Engineer: The target is an FCD domain protein from Paracoccus, possibly just one domain of it. Its sequence: MSPDPSRSTDPTALLDQFEALGEISALCATLAARRAPLAEMQALEDLVNRIEEADPHAFRQASLDLHDRICRLTKNAELGGLAAGLRTRLAPLWPVWPVGDDRRQRAMHEYRALAEAICDRDEDQAAIVMRGHLRALSREVLFTAGVCPTDLV

The binder is a 122-residue nanobody, starting from: QVQLQESGGGSVQAGGSLKLSCAASGRDIRVPRMGWFRQAPGQDREFVATIGRLGSTDYADSVKGRFTISRDNAKNTGYLQMNSLKPEDTAVYYCAAKIIPEEDPNQPKYYWGQGTQVTVSS

A model of the two together, with the target as the first chain:
């Protein structure tokens, strides 16, 4: 299978990148749940509602925008920058799902749960949902790339 | 001041239906999560259902398929539609809410209603 543009033909490099993104993004979700200003909670919920309505390419972009919003809500530019850097490198592999695709519907459930956990101030749940979301995403991306991913617990 | 106003309890024969309501009142409050718990005589309080602002729900196995939780975010009101009621559903039902007050937005507080009796006769 052809490598991504970074330098890796090694499936382990993609696995490592997604694992790192998963863990750093879970920390971002934790801090967002702790620190999101009350005034930003409605905007986060509105963003998630707009994602559901989007055409496939807009859905992909809005999904990436949701992750960026969560990083900003951490109020920690260093942590947000690490997550954004990994996300930028992996963005070309982010899936485009047709309307009605089962994986899109599962992602929407995950996005709702994530926004709710953040707005609930439930740090542990926000981290659990984010980590699970990115684990599921990584399995799909690696399968599409022809890599046989290991299920990382 | 935050208060939970419960309504909708009562007595019904097995197979019947009841709808519980729980309205959260207070100036400038946000209610991220609402739910119900119940307590039968001599038993521990049992989780029944919960709902978040975007509609994510969870239910105890004992009520799945028979109970439906919903909410109206504009009214800060939750609803529990209880269908196909059984005598074992007899309990005091307590509304519970997680509430974020504007004055202390980093410290969610948990509120309970006073409870409403639901009695299901054979």
């Amino acid at each position: 299978m052809s490598p991504d543009p970074s330098r890796s033909t090694d499936p382990t490099a993609l696995l490592d990148q997604f694992e790192a993104l998963g863990e750093i993004s879970a920390l971002c979700a934790t801090l967002a749940a702790r620190r999101a200003p009350l005034a930003e909670m409605q905007a986060l919920e509105d963003l998630v509602n707009r994602i559901e309505e989007a055409d496939p390419h807009a859905f992909r972009q809005a999904s990436l925008d949701l992750h960026d919003r969560i990083c900003r809500l951490t109020k920690n530019a260093e942590l947000g920058g690490l997550a954004a850097g990994l996300r930028t490198r992996l963005a070309p592999l982010w899936p485009v799902w047709p309307v009605g695709d089962d994986r899109r519907q599962r992602a929407m459930h995950e996005y709702r749960a994530l926004a709710e956990a953040i707005c609930d101030r439930d740090e542990d749940q926000a981290a659990i949902v984010m980590r699970g979301h990115l684990r599921a995403l990584s399995r799909e991306v690696l399968f599409t790339a022809g890599v046989c991913p290991t299920d990382l617990v | 001041q935050v208060q939970l106003q419960e309504s909708g309890g009562g007595s019904v024969q097995a197979g019947g239906s009841l709808k519980l309501s729980c309205a959260a009142s207070g100036r400038d409050i946000r209610v991220p999560r609402m739910g119900w718990f119940r307590q039968a005589p001599g038993q521990d309080r049992e989780f029944v259902a919960t709902i978040g602002r975007l509609g994510s729900t969870d239910y105890a196995d004992s009520v799945k398929g028979r109970f439906t939780i919903s909410r109206d975010n504009a009214k800060n009101t939750g609803y529990l539609q209880m269908n196909s009621l059984k005598p074992e559903d007899t309990a005091v039902y307590y509304c519970a809410a997680k509430i974020i007050p504007e004055e202390d937005p980093n410290q969610p507080k948990y509120y309970w209603g006073q409870g409403t009796q639901v009695t299901v006769s054979s």

Where does it sit?

Analyst: On a mostly helical patch spanning target residues 34–49 and 112–121. Numbering runs sequentially along each chain, with no antibody scheme. Every structure and outcome here is a computer prediction, not a measurement.

Engineer: In the nanobody, CDR1's R30 lies against target M41 and forms a salt bridge with E45, while CDR2's G55 hydrogen-bonds through its backbone to target E116. What affinity change is expected for R30D/G55Y?

Analyst: A large decrease, with no reliable pose. Aspartate may repel E45, and tyrosine may crowd the loop, but their effects can't be separated.

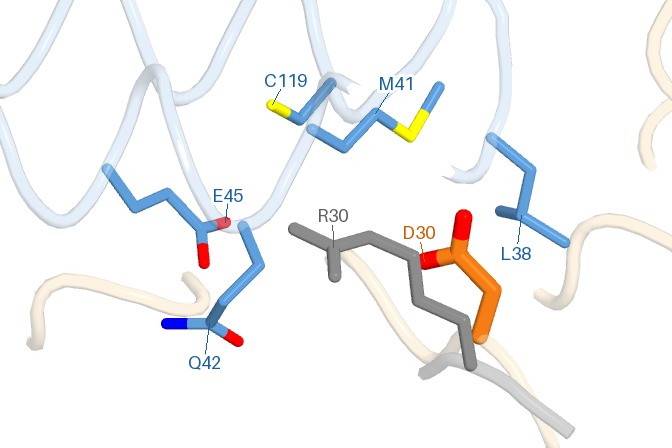
R30D laid onto the earlier pose near target M41 and E45, with the old side chain gray, the new one orange and target residues blue. Each close-up shows one of several predicted models, with close polar atoms joined by dashes; the text follows the consensus of the predictions, so the two can differ.

Engineer: Is binding gained or reduced with R30F, which replaces that same arginine?

Analyst: Gained, in the prediction. The ring nestles against target L38, M41, Q42 and C119, and covering this largely nonpolar patch probably outweighs the lost salt bridge. Elsewhere, binder N73 gains a hydrogen bond to E45 and N106 loses one to R121. This becomes the best design so far, on which the next mutant is built.

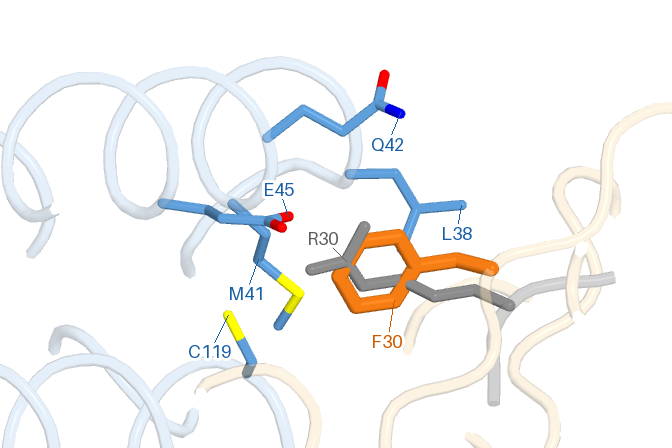
R30F with target L38, M41, Q42, E45 and C119.

Engineer: In CDR3, K98 hydrogen-bonds to the backbone of target D120, and E102 grazes target L38. Does K98N/E102L improve recognition?

Analyst: No, predicted recognition worsens. N98 hardly reaches D120, and L102 finds no lasting partner. The shorter side chain at 98 is a plausible cause, though it isn't isolated.

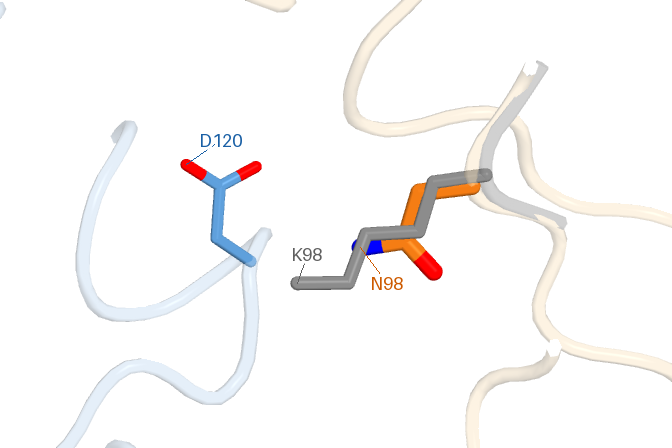
K98N beside target D120.

Engineer: CDR1's R33 forms salt bridges with target E116 and D120. CDR2's L54 rests against target E45, V48, A115 and E116, with a backbone hydrogen bond to E116. Quick sanity check on R33Y/L54R: gain, loss, or wash?

Analyst: A large predicted loss, without a trustworthy pose. Tyrosine gives up the charge pairing, and arginine brings charge into a partly nonpolar groove. Either could be responsible.

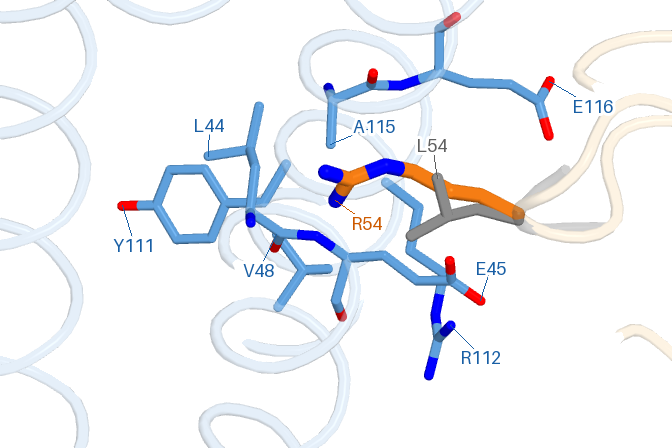
L54R laid onto the earlier pose, near target E45, V48, R112, A115 and E116.

Engineer: CDR2's S56 hydrogen-bonds to target E116 through both backbone and side chain. Say whether S56G raises binding.

Analyst: It doesn't; predicted binding is flat. Glycine keeps the backbone bond, suggesting that the hydroxyl adds little. Serine stays.

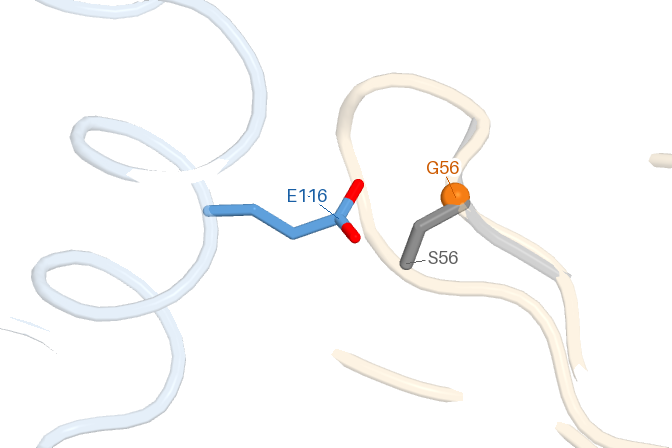
S56G beside target E116.

Engineer: CDR3's N106 now only brushes target R34 and R121. Suppose N106V were introduced. What would happen to binding?

Analyst: Probably little change at all. Valine just skims R121, and although binder E102 settles against target L38, there is no predicted benefit. It isn't kept.

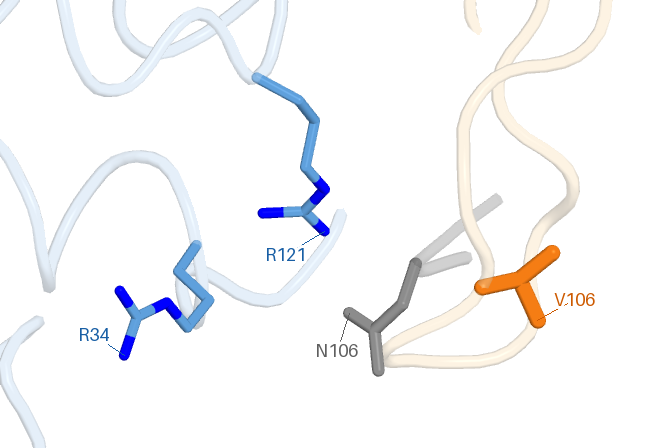
N106V with target R34 and R121.

Engineer: CDR2's G52 has only a glancing contact with target E116, the residue S56 bonds to. What affinity change is expected for G52Y/S56D?

Analyst: A large decrease, and the pose becomes uncertain. Aspartate beside E116 would likely be repelled, and tyrosine may not fit at 52.

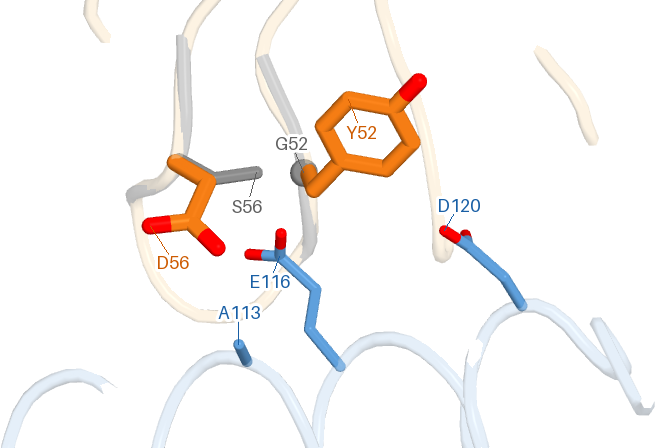
G52Y/S56D laid onto the earlier pose, near target A113, E116 and D120.

Engineer: Binder L54 sits in its groove by target V48 and A115, and K98 bonds to target D120. Is binding gained or reduced with L54H/K98E?

Analyst: Sharply reduced in the model, with no dependable pose. Histidine is more polar and rigid than leucine, and glutamate would put like charges together at D120. Both may contribute.

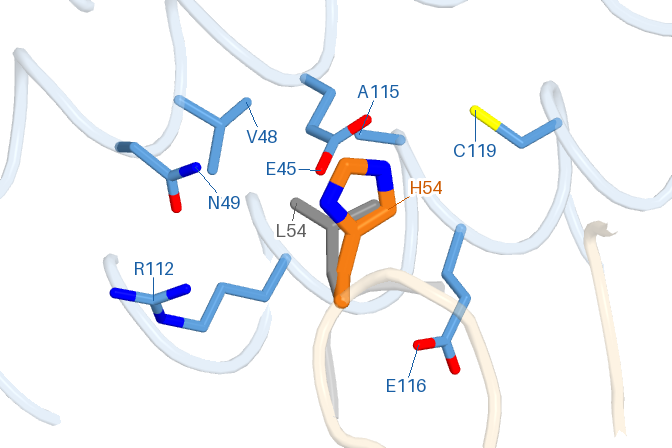
L54H laid onto the earlier pose, near target E45, V48, A115 and E116.

Engineer: Binder G52 is still at the fringe of target E116, and N106 at the fringe of target R34 and R121. Does G52R/N106Y improve recognition?

Analyst: Yes, predicted recognition improves. R52 lies along E116 and forms a salt bridge with D120, while binder R33 loses its bridge to E116. Y106 rests against target R35 and R121. Positive charge suits the acidic patch, and a ring can cover arginine side chains where valine apparently could not. The credit can't be divided, and both mutations join the best design so far.

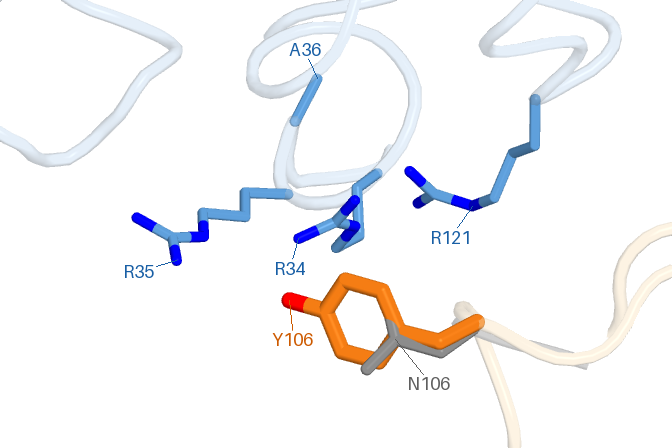
N106Y with target R34, R35, A36 and R121.

Engineer: CDR3's K109 makes no persistent target contact. K109R: gain, loss, or wash?

Analyst: A predicted wash. Arginine finds no partner either and keeps the same charge, so lysine stays.

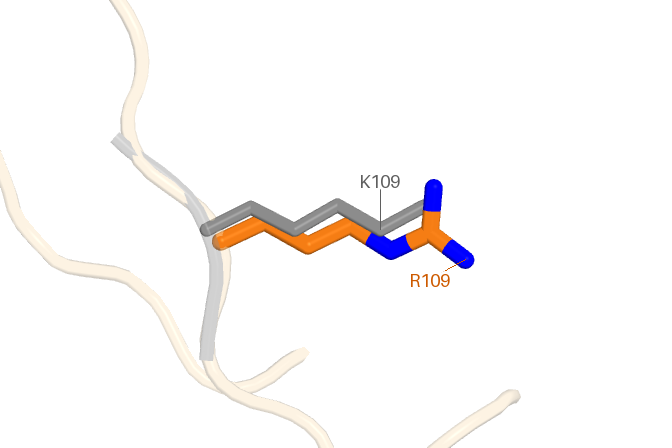
K109R, with no target residue close enough to draw.

Engineer: Binder F30 covers target L38, M41 and C119, and G55 has its backbone bond to target E116. Say whether F30L/G55L raises binding.

Analyst: It doesn't; it greatly lowers predicted binding. L30 keeps L38 and M41 but misses C119. L55 retains the backbone bond, yet neighboring L54 loses target V48. The smaller residue at 30 may cover too little, or replacing glycine may distort CDR2.

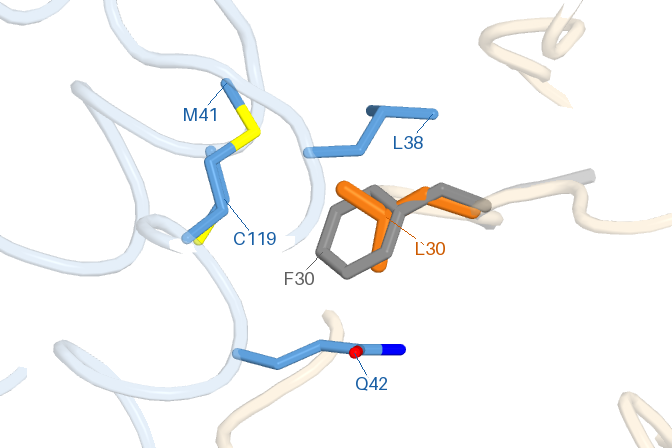
F30L with target L38, M41, Q42 and C119.

Engineer: CDR2's R53 lies against target E45 and forms a salt bridge with it, and S56 has its two bonds to target E116. What would R53N/S56G do to binding?

Analyst: It would probably weaken. N53 still touches E45 and hydrogen-bonds to it, and G56 keeps its backbone bond. Binder K98 gains a salt bridge to D120, but N73 loses E45 and P105 loses L38. Since S56G alone is neutral in an earlier design, losing R53's charge is the likelier cause.

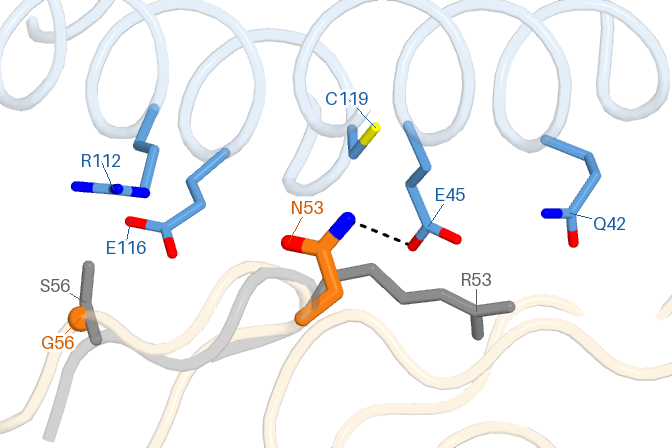
R53N/S56G with target Q42, E45, R112 and E116.

Engineer: CDR3's P108 leans on target R121. What affinity change is expected for P108D?

Analyst: A decrease. Aspartate doesn't pair with R121 and only grazes target D120, another acid. Binder Y106 gains a hydrogen bond to the backbone of target R35, but that apparently can't replace proline's contact and its stiffening of the loop.

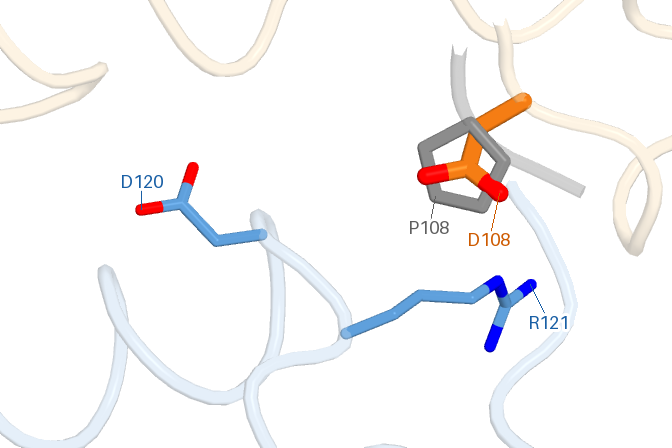
P108D with target D120 and R121.

Engineer: Binder L54 now contacts target E45, V48, R112, A115 and E116, and S56 still bonds to E116. Is binding gained or reduced with L54A/S56A?

Analyst: Heavily reduced, by prediction, with no convincing pose. The hydroxyl at 56 seems dispensable, so suspicion falls on alanine leaving the groove at 54 unfilled, though neither mutation appears alone.

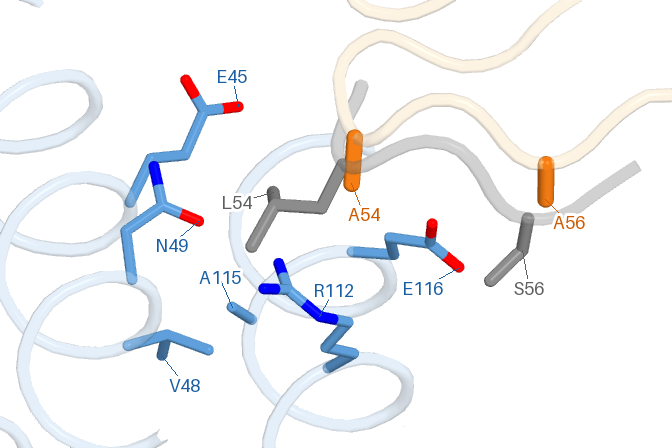
L54A/S56A with target E45, V48, R112, A115 and E116.

Engineer: CDR3's P105 touches target L38 and hydrogen-bonds through its backbone to target R121, where P108 also rests. Does P105V/P108N improve recognition?

Analyst: No, predicted recognition is far worse. V105 keeps both contacts, while N108 trades R121 for a hydrogen bond to the backbone of D120. That echoes P108D, and removing two prolines may loosen the loop, but the contacts alone don't explain so large a drop.

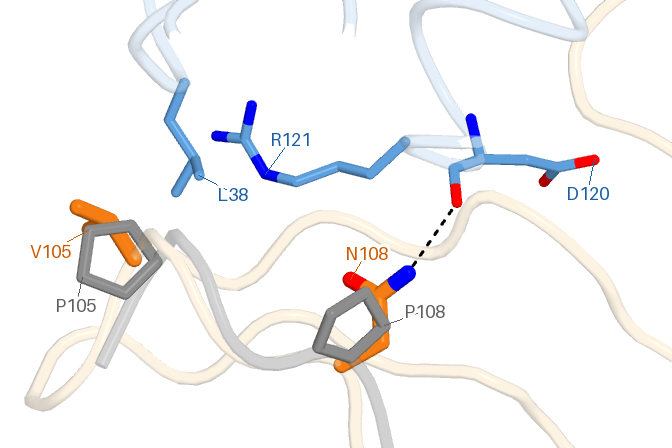
P105V/P108N with target L38, D120 and R121.

Engineer: Binder P105 has those same contacts with target L38 and R121, and Q107 has no stable partner. P105E/Q107N: gain, loss, or wash?

Analyst: A predicted gain. E105 preserves both contacts and adds a hydrogen bond to the backbone of L38, although binder N73 loses its bond to E45. N107 remains out of steady contact. The new bond is a plausible explanation, but an effect of N107 on loop shape can't be excluded. Both mutations are kept.

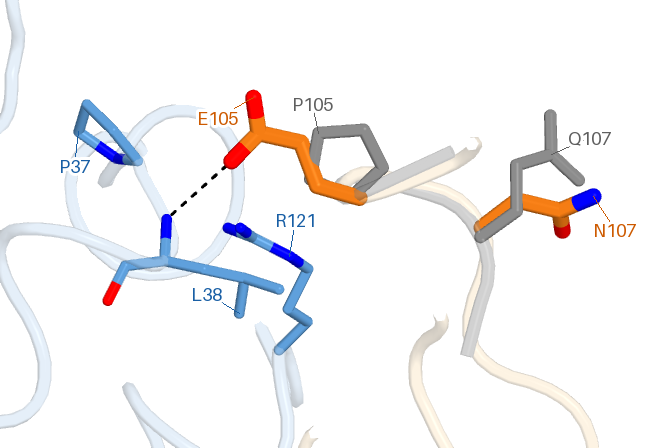
P105E/Q107N with target P37, L38 and R121.

Engineer: Which design comes out best overall?

Analyst: That one, carrying R30F/G52R/P105E/N106Y/Q107N. It is predicted to bind far better than the start, with a confidently modelled interface. Its sequence: QVQLQESGGGSVQAGGSLKLSCAASGRDIFVPRMGWFRQAPGQDREFVATIRRLGSTDYADSVKGRFTISRDNAKNTGYLQMNSLKPEDTAVYYCAAKIIPEEDEYNPKYYWGQGTQVTVSS

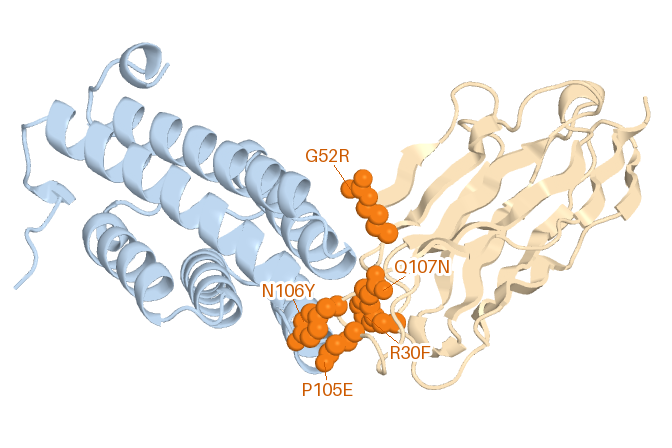
The final complex, with the target pale blue, the binder pale orange and side chains that differ from the start as orange spheres.

Engineer: So what does this target want from a binder?

Analyst: The predictions favor two nonpolar anchors: an aromatic ring at binder position 30 over target L38, M41 and C119, and leucine at 54 in the groove by target V48.

Around them, they favor positive side chains facing the target's acids: R53 at E45, and R33, R52 and K98 along E116 and D120. The backbone of binder residues 54–56 holds E116, with glycine retained at 55 and either serine or glycine tolerated at 56.

At the target's R35, L38 and R121 edge, they favor tyrosine at 106, proline at 108 and a glutamate at 105 that can reach the L38 backbone. Position 109 seems to offer little.

They disfavor acids facing E45, E116 or D120, smaller or polar replacements for L54, bulk at 55, and loss of P108. Most of those warnings come from paired mutations, so they are firmer for the pairs than for any single residue.